Tuning an antibody against a winged helix-turn-helix domain

A surface that mixes charged and greasy side chains poses a chemical problem: a binder must cover the nonpolar patches without stranding the polar groups beside them. The site considered here, on an ArnR1-like winged helix-turn-helix domain-containing protein from a Nitrososphaerota archaeon, is such a surface. Its helices present arginine alongside methionine and aromatic rings, while a nearby strand and loop present glutamate, proline and exposed backbone.

The target sequence is: MIRRSKLEVFMDIMKVVAEEREMRRTRIMYKANLAWKVLNEALDSMEKRGMLQSEETPSGVFVKLTPTGKEILDRFCEVESVFVERTDAAIQLMYPTTKMNALR

The binder is an antibody Fv, whose variable domains start as: VH: EVQLVESGGGLVQPGGSLRLSCAASGFTFSDYYMHWVRQATGKGLEWVSGINDKGKTFYPDSVKGRFTISRENAKNSLYLQMNSLRAGDTAVYYCARVIVEYGGIFYYIDVWGQGTTVTVSS VL: DIQMTQSPSTLSASVGDRVTITCRASQSIYDFLAWYQQKPGKAPKLLIYKASTLQSGVPSRFSGSGSGTEFTLTISSLQPDDFATYYCKQGVSFGTFGQGTKVEIK

The predicted pose of the binder on its target:
């Protein structure tokens, strides 16, 4: 079993949520590839820290980044880009019609 | 045995008001989300109001401002105050216990009451 | 919001038939779907939740399958007690039932 660190889980959730203005919890769970228990613990922790905000509506539970959460994500991505290689999935999104070998 | 028993239905004129009640038994009422779901004769099911375990209320646009859901946890009772009633509100109204799984990722109704009939007619 | 469409609207079948009812969602609801049975003059009853999990006390002839946008309810060998109307409901939000499928005696 390969586990992400707590920091990696938080950042993956924030990256996923940032893709839209707000995102339903069910969509976050599948896009971040998290078990519901791990997702709920992380969302609770991040909300307590003021990074995310949730609202239960008749249409679902929606999550969005706070201004603080967006700033933390922006700074993390700046640091990450120096030390961590992009995933094949991120490269695929940038060049959907180009095979990875062609990007060299 | 988990039971939900609705009451308070009846005949009312358009523009009138009616208050529905639902008596709950056999479970810890305060722990559950509760909904009202209605069904016009020969028609499908329509969600018309909800209240969570913390007392937050929810409405679709079709009834918002006219219907008020409430609960009295000490009496194991759910209520629906219906004002400014219209012919389109004629239906059987069901009280429903809602299971919430995975922190609000999945909602489903596991127990229904028998229903109470509301008729809005001149 | 999420629309739920059932097919067929009405189904005629005989005791012993295999019956299949389809429910489609306008967007992915993953496996967060419930099926309900309603007999005339009675309240609905939960049959299946999370697409395929049978509620306690529901006969094993009932089964559910599907994920994403397309789901089925199957009755492997129809019994006299199974003539009823069946509703799907997405469980991602509070509202939106399918319009129902009435199973009638042939």
């Amino acid at each position: 079993m390969i586990r992400r660190s707590k920091l990696e889980v938080f950042m993956d959730i924030m990256k996923v949520v940032a893709e839209e203005r707000e995102m339903r919890r069910t969509r976050i769970m599948y896009k971040a590839n998290l078990a519901w228990k791990v997702l709920n613990e992380a969302l609770d922790s991040m909300e307590k820290r003021g990074m995310l905000q949730s609202e239960e509506t008749p249409s679902g539970v929606f999550v969005k980044l706070t201004p603080t959460g967006k700033e933390i994500l922006d700074r993390f991505c700046e640091v990450e880009s120096v030390f961590v290689e992009r995933t094949d999935a991120a490269i695929q999104l940038m060049y959907p019609t180009t095979k990875m070998n062609a990007l060299r | 045995e988990v039971q939900l028993v609705e009451s308070g239905g009846g005949l009312v004129q358009p523009g009138g008001s009616l208050r529905l009640s639902c008596a709950a038994s056999g479970f810890t009422f305060s722990d559950y989300y509760m909904h009202w779901v209605r069904q016009a004769t020969g028609k499908g099911l329509e969600w018309v109001s909800g209240i969570n375990d913390k007392g937050k209320t929810f409405y679709p646009d079709s009834v918002k401002g006219r219907f008020t859901i409430s609960r009295e946890n000490a009496k194991n009772s759910l209520y629906l105050q219906m004002n400014s009633l219209r012919a389109g509100d004629t239906a059987v109204y069901y009280c429903a216990r809602v299971i919430v799984e995975y922190g609000g990722i999945f909602y489903y109704i596991d127990v229904w009451g028998q229903g109470t009939t509301v008729t809005v007619s001149s | 919001d999420i629309q739920m469409t059932q097919s067929p609207s009405t189904l005629s079948a005989s005791v012993g038939d295999r019956v299949t009812i389809t429910c489609r969602a306008s967007q992915s609801i993953y496996d967060f779907l419930a099926w309900y049975q309603q007999k005339p003059g009675k309240a609905p009853k939960l049959l299946i939740y999370k697409a395929s999990t049978l509620q306690s006390g529901v006969p094993s002839r009932f089964s559910g399958s599907g994920s994403g946008t397309e789901f089925t309810l199957t009755i492997s060998s129809l019994q006299p007690d199974d003539f009823a109307t069946y509703y799907c409901k997405q469980g991602v939000s509070f509202g939106t039932f399918g319009q129902g499928t009435k199973v009638e005696i042939k």

Residues are numbered sequentially along each chain, not by an antibody convention. All structures and outcomes here are computed predictions, and none has been tested by experiment.

In the starting model, heavy-chain CDR-H3 and light-chain CDR-L1 face the target's helices, between Arg25 and Asn40. CDR-H2 and CDR-L3 meet the strand and loop from target Glu56 to Ser59. Each mutant is made from, and compared with, the best design so far, called the parent.

1. Light-chain Ser93His is expected to lower affinity for the target. The parent's serine, in CDR-L3, rests against target Ser59, and histidine touches Pro58 as well. The contacts do not explain the loss, although a ring may fit less comfortably beside this loop than a small side chain. The starting design remains the parent.

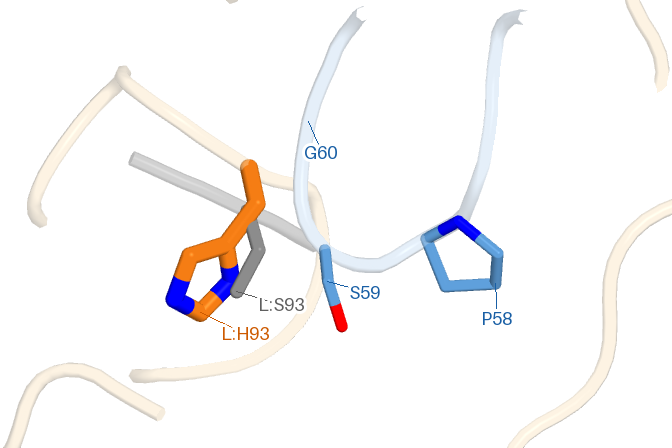
Light-chain Ser93His beside target Pro58, Ser59 and Gly60, with the old side chain in gray, the new one in orange and target residues in blue. Dashes in these pictures mark polar contacts in a single prediction; the description keeps to bonds found in a majority of the models.

2. With heavy-chain Tyr59Glu and Gly103Ala plus light-chain Phe32Thr, the mutant's predicted binding parallels the parent's. Heavy-chain position 59 only grazes target Pro58 with either residue, and Ala103 keeps glycine's backbone hydrogen bond to target Arg25. Light-chain Thr32 merely brushes target Thr26, whereas phenylalanine covered Thr26, Met29 and Tyr30. A new hydrogen bond from light-chain Gln27 to target Arg24 may offset this, but the individual effects cannot be separated. None of the edits is kept.

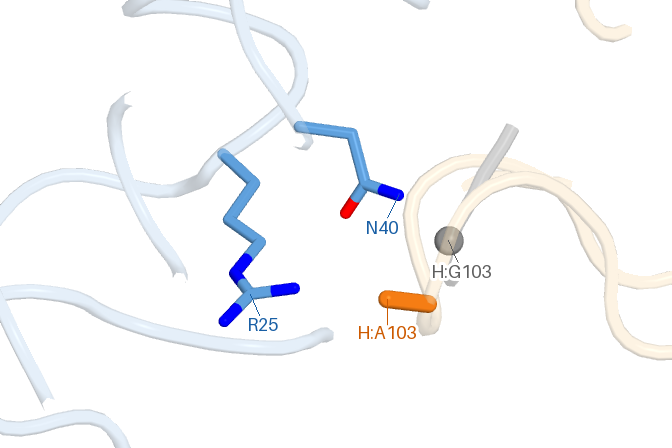
Heavy-chain Gly103Ala near target Arg25 and Asn40.

3. The binder bearing heavy-chain Phe58Tyr and Ile105Tyr with light-chain Ser93Thr is predicted to perform like the parent. Heavy-chain Tyr58 preserves the ring's contacts with target Glu56, Thr57 and Pro58 and adds a hydrogen bond to Glu56, while heavy-chain Asn52 loses its own. Heavy-chain Tyr105 gives up target Thr26 but reaches Leu39 and Asn40, and light-chain Thr93 still meets target Ser59. Contacts seem to be traded without net gain, and the parent stands.

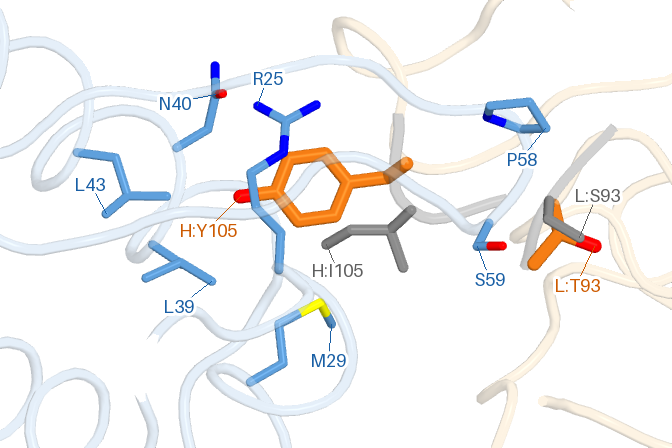
Heavy-chain Ile105Tyr and light-chain Ser93Thr, with target residues including Arg25, Met29, Leu39, Asn40, Pro58 and Ser59.

4. Heavy-chain Tyr107Leu is expected to weaken binding. This CDR-H3 tyrosine hydrogen-bonds to target Glu56, whereas leucine makes no lasting contact with the target. A carboxylate needs donors to replace the water it sheds on binding, so removing one probably accounts for the loss. Tyrosine stays.

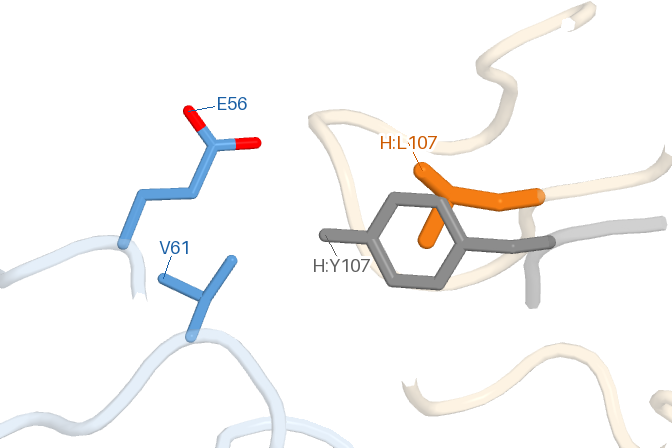
Heavy-chain Tyr107Leu with target Glu56 and Val61.

5. The heavy-chain Phe58Asp mutant's predicted binding falls far below the parent's. The CDR-H2 phenylalanine lies along target Glu56, Thr57 and Pro58. With aspartate the complex cannot be modelled reliably, so its contacts are unknown. Plausibly, the edit both removes a broad nonpolar surface and puts a negative charge near Glu56. It is discarded.

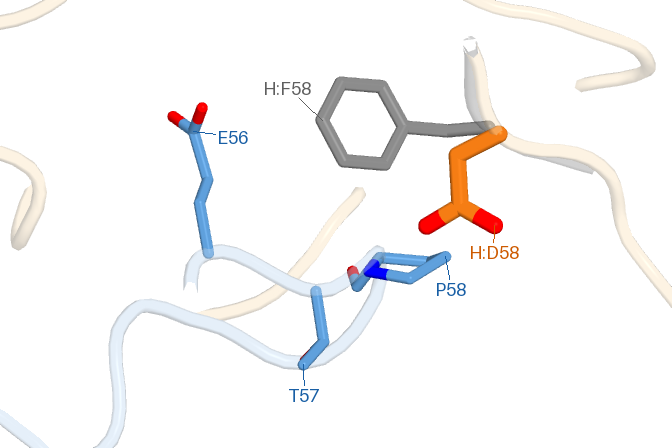
Heavy-chain Phe58Asp near target Glu56, Thr57 and Pro58, with the mutant laid onto the parent's pose.

6. The binder bearing light-chain Tyr30Asp is predicted to match the parent. The CDR-L1 tyrosine sits against target Thr26 and Tyr30, while aspartate touches target Met29 instead, and light-chain Gln27 gains a hydrogen bond to target Arg24. Attraction to the arginines on this side of the target might compensate for the missing ring, though no salt bridge appears. The edit is not carried forward.

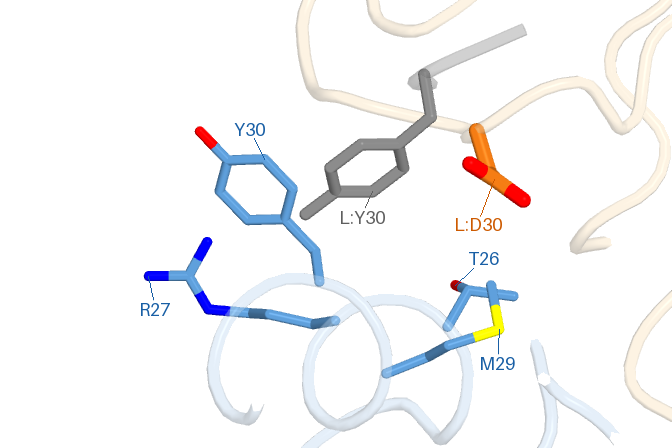
Light-chain Tyr30Asp with target Thr26, Arg27, Met29 and Tyr30.

7. Light-chain Tyr30Val is expected to reduce affinity. Like aspartate, valine leaves target Thr26 and Tyr30 for Met29, and the same bond forms between light-chain Gln27 and target Arg24. Similar contacts thus give different outcomes, so they cannot be the whole explanation. Valine may lose the ring's contribution without offering a charge in return. The parent is unchanged.

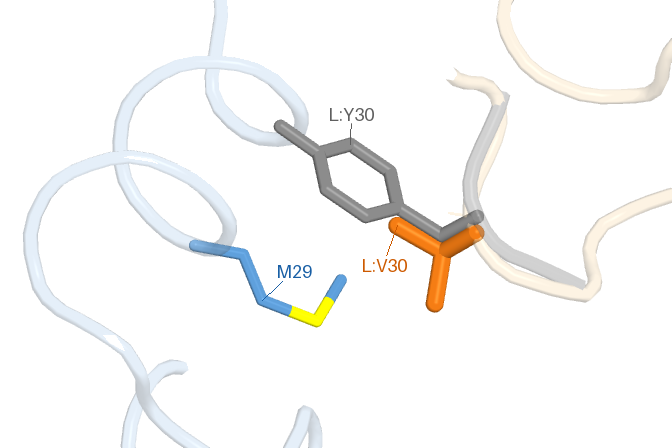
Light-chain Tyr30Val near target Met29, with the parent laid onto the mutant's pose.

8. The heavy-chain Ile105Met mutant is predicted to outperform the parent in binding. Isoleucine at this CDR-H3 position nestles among target Arg25, Thr26, Met29 and Trp36. Methionine keeps these neighbors and extends to Leu39. Its unbranched, flexible, nonpolar chain probably adapts better to this largely greasy hollow. This mutant becomes the parent.

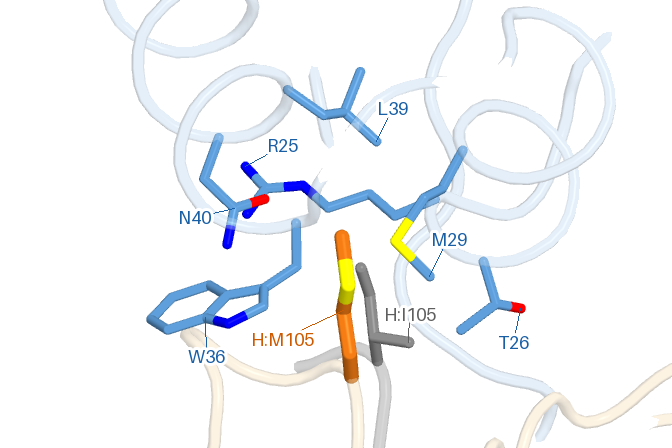
Heavy-chain Ile105Met among target Arg25, Thr26, Met29, Trp36, Leu39 and Asn40.

9. The binder bearing heavy-chain Met105Lys is predicted to underperform the new parent by a wide margin. Lysine touches target Arg25, Trp36 and Asn40, but loses Thr26, Met29 and Leu39, and its positive charge lies close to that of Arg25. Heavy-chain Tyr102 also loses its backbone hydrogen bond to target Asn40, and light-chain Val92 slips off target Arg24. Repulsion and the cost of burying a charge are the likely causes. Methionine stays.

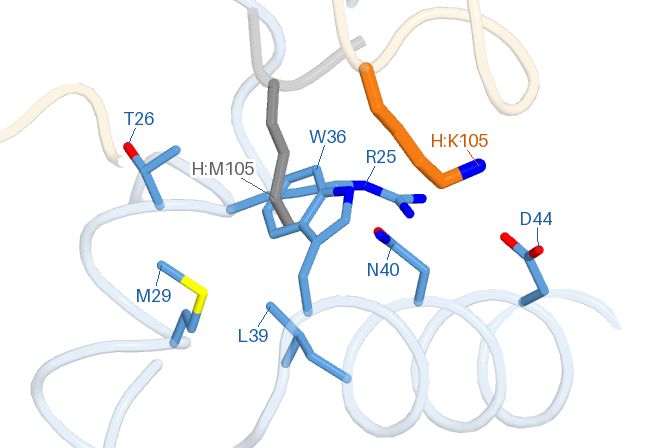
Heavy-chain Met105Lys with target residues including Arg25, Met29, Trp36, Asn40 and Asp44.

10. Light-chain Val92Leu is expected to raise affinity. Both residues reach from CDR-L3 to target Arg24 and Thr26, so the longer leucine may simply fit more snugly against arginine's aliphatic stem and the threonine. Meanwhile heavy-chain Met105 loses target Leu39 and light-chain Phe94 loses target Glu56, which suggests that neither contact is essential. Leu92 joins Met105 in the parent.

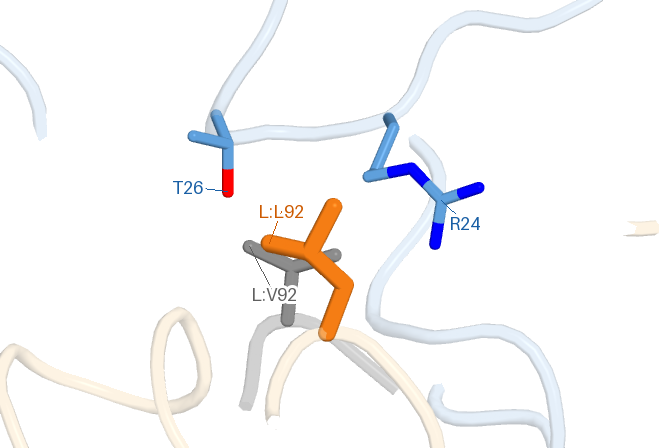
Light-chain Val92Leu against target Arg24 and Thr26.

11. The light-chain Tyr30His mutant's predicted binding falls short of the parent's. Histidine, too, exchanges target Thr26 and Tyr30 for Met29, and heavy-chain Met105 regains target Leu39 without rescuing the result. A smaller, more polar ring apparently cannot stand in for tyrosine, which is retained.

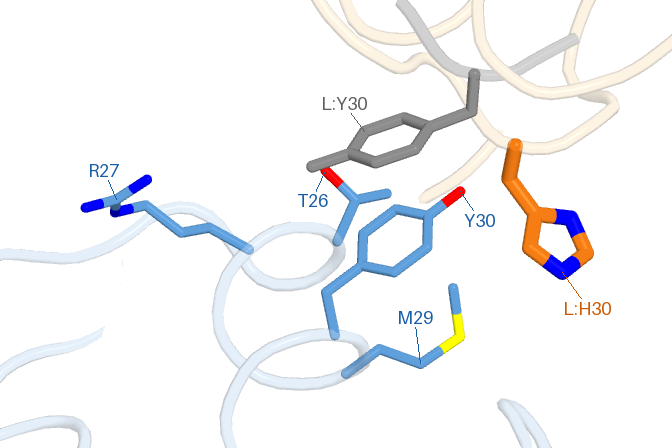
Light-chain Tyr30His with target Thr26, Arg27, Met29 and Tyr30.

12. The binder bearing heavy-chain Phe58His and Gly103Met with light-chain Phe94Thr is predicted to perform far worse than the parent. No dependable model of the complex emerges. In the parent, both phenylalanines lean on target Pro58, light-chain Phe94 also forms a backbone-to-backbone hydrogen bond with it, and heavy-chain Gly103 bonds to target Arg25. Replacing both rings may undermine the hold on the loop, but no single edit can be blamed. All are dropped.

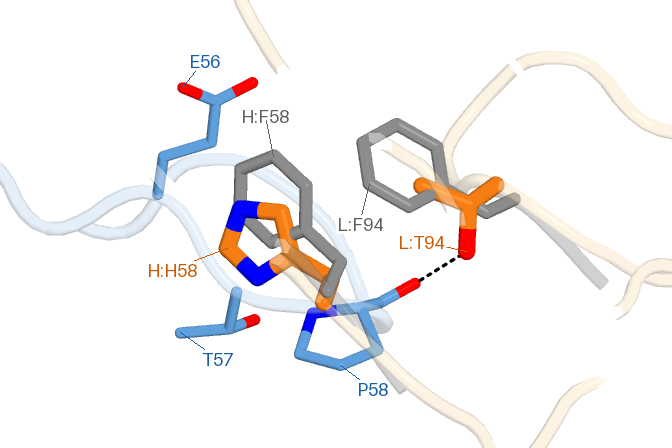
Heavy-chain Phe58His and light-chain Phe94Thr near target Glu56, Thr57 and Pro58.

13. Heavy-chain Val100Ser is expected to leave affinity intact. Although the position belongs to CDR-H3, neither valine nor serine makes a persistent contact with the target, which probably explains the indifference. The parent keeps valine.

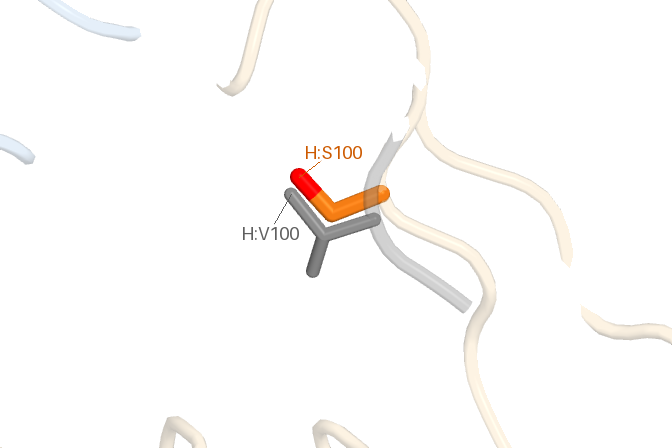
Heavy-chain Val100Ser, with no target residue close enough to be drawn.

14. With heavy-chain Val100Ser plus light-chain Ile29Val and Asp31Glu, the mutant's predicted binding surpasses the parent's. Heavy-chain position 100 and light-chain position 29 have no stable target contact before or after. Light-chain Asp31 also had none, but glutamate, one methylene longer, hydrogen-bonds to target Tyr30. That bond is an appealing explanation, given that Val100Ser alone made no clear difference, yet Asp31Glu is not isolated from its companions. All three edits pass into the parent.

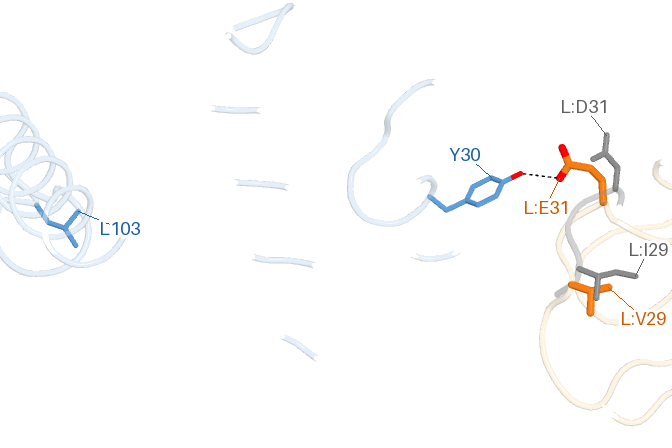
Light-chain Asp31Glu and Ile29Val, with target Tyr30 and Leu103.

15. The binder bearing heavy-chain Gly103Trp is predicted to underperform the parent. The backbone hydrogen bond to target Arg25 survives, but neighboring heavy-chain Tyr102 loses its bond to target Asn40. A new backbone bond from light-chain Leu92 to target Arg24 does not make up the difference. The bulky indole probably shifts how CDR-H3 sits, so glycine stays.

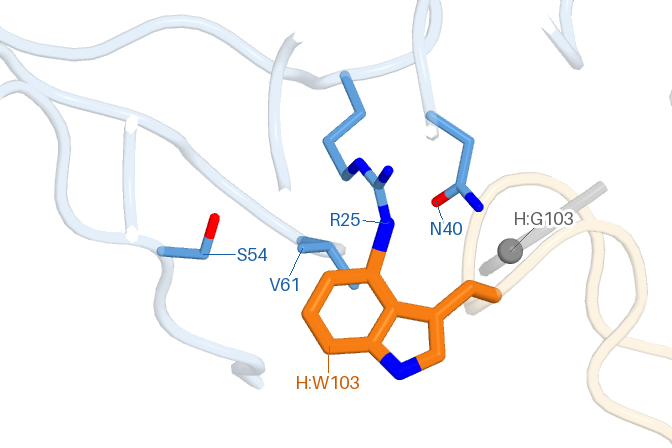
Heavy-chain Gly103Trp with target Arg25, Asn40, Ser54 and Val61.

16. Heavy-chain Met105Gln is expected to lower affinity sharply. Glutamine still meets target Arg25, Thr26 and Met29, but loses Trp36. Again the bond from heavy-chain Tyr102 to target Asn40 disappears as light-chain Leu92 gains one to target Arg24. Glutamine is similar to methionine in size and uncharged, so together with the lysine result this suggests that the hollow disfavors a strongly polar tip, whether charged or not. The edit is rejected.

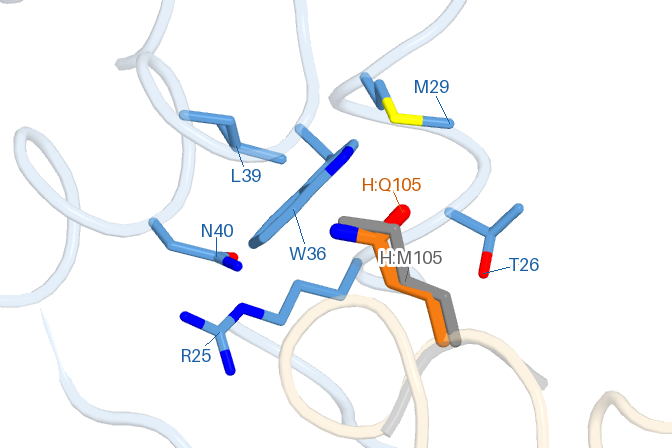
Heavy-chain Met105Gln among target Arg25, Thr26, Met29, Trp36, Leu39 and Asn40.

17. With heavy-chain Lys56Ile and Tyr107Phe plus light-chain Tyr30Thr, the mutant's predicted binding lags far behind the parent's. Heavy-chain Ile56 loses lysine's hydrogen bond to the backbone of target Glu56, and heavy-chain Phe107, lacking a hydroxyl, only skims that glutamate. Light-chain Thr30 loses hold of the target, and the bond from light-chain Glu31 to target Tyr30 goes too. Both ends of the interface seem to suffer, though the cost cannot be divided among the edits. The parent stands.

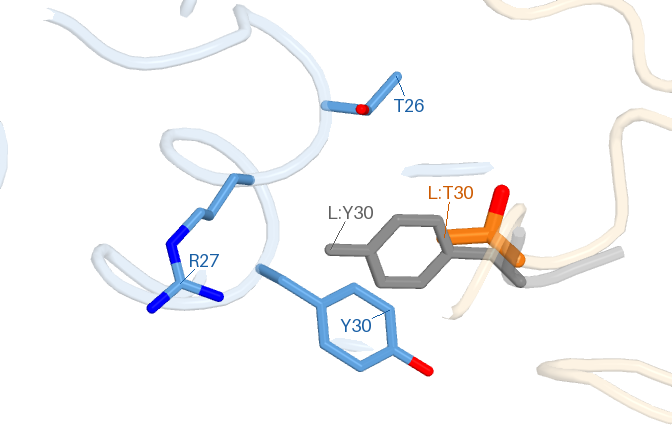
Light-chain Tyr30Thr with target Thr26, Arg27 and Tyr30.

18. The binder bearing light-chain Leu92Ser is predicted to bind less well than the parent. Serine makes only glancing contact with target Arg24, Ser59 and Gly60, where leucine pressed against Arg24 and Thr26. The order of leucine, then valine, and leucine over serine, suggests that this spot rewards nonpolar bulk. Leucine stays.

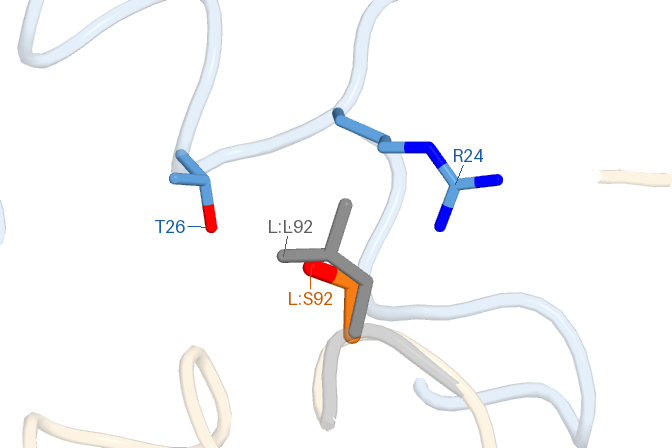
Light-chain Leu92Ser beside target Arg24 and Thr26.

The best design overall is mutant 14, which carries heavy-chain Val100Ser and Ile105Met with light-chain Ile29Val, Asp31Glu and Val92Leu. It is predicted to bind far better than the starting design, and its interface is modelled with confidence.

Its sequences are: VH: EVQLVESGGGLVQPGGSLRLSCAASGFTFSDYYMHWVRQATGKGLEWVSGINDKGKTFYPDSVKGRFTISRENAKNSLYLQMNSLRAGDTAVYYCARVISEYGGMFYYIDVWGQGTTVTVSS VL: DIQMTQSPSTLSASVGDRVTITCRASQSVYEFLAWYQQKPGKAPKLLIYKASTLQSGVPSRFSGSGSGTEFTLTISSLQPDDFATYYCKQGLSFGTFGQGTKVEIK

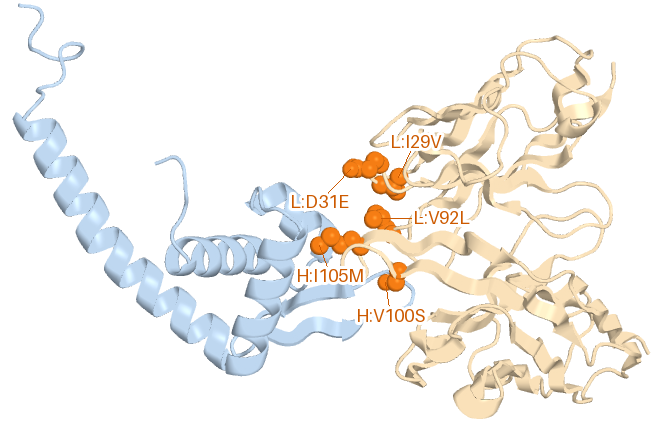
The final complex, with the target in pale blue, the binder in pale orange and the side chains that differ from the start as orange spheres.

At the target's strand and loop, the predictions favor hydrogen-bond donors and aromatic rings. Target Glu56 is served by heavy-chain Tyr33, Asn52 and Tyr107, with heavy-chain Lys56 bonding to its backbone. Target Pro58 is covered by heavy-chain Trp47 and Phe58 and light-chain Phe94. Of these binder residues, only Tyr107 and Phe58 are tested singly, and both replacements are unfavorable. Beside target Ser59, a small residue at light-chain position 93 looks safest.

At the helices, the predictions favor well-fitted nonpolar side chains: methionine at heavy-chain position 105, against target Met29 and Trp36, and leucine at light-chain position 92, against target Arg24 and Thr26. A small residue at heavy-chain position 103 appears to help CDR-H3 keep its backbone bonds to target Arg25 and Asn40. Target Tyr30 is well matched by light-chain Tyr30, although aspartate is tolerated there, and possibly by a glutamate at light-chain position 31.

The predictions argue against lysine or glutamine at heavy-chain position 105, an acid at heavy-chain 58, great bulk at heavy-chain 103, shrinking light-chain 92, and stripping donors from target Glu56.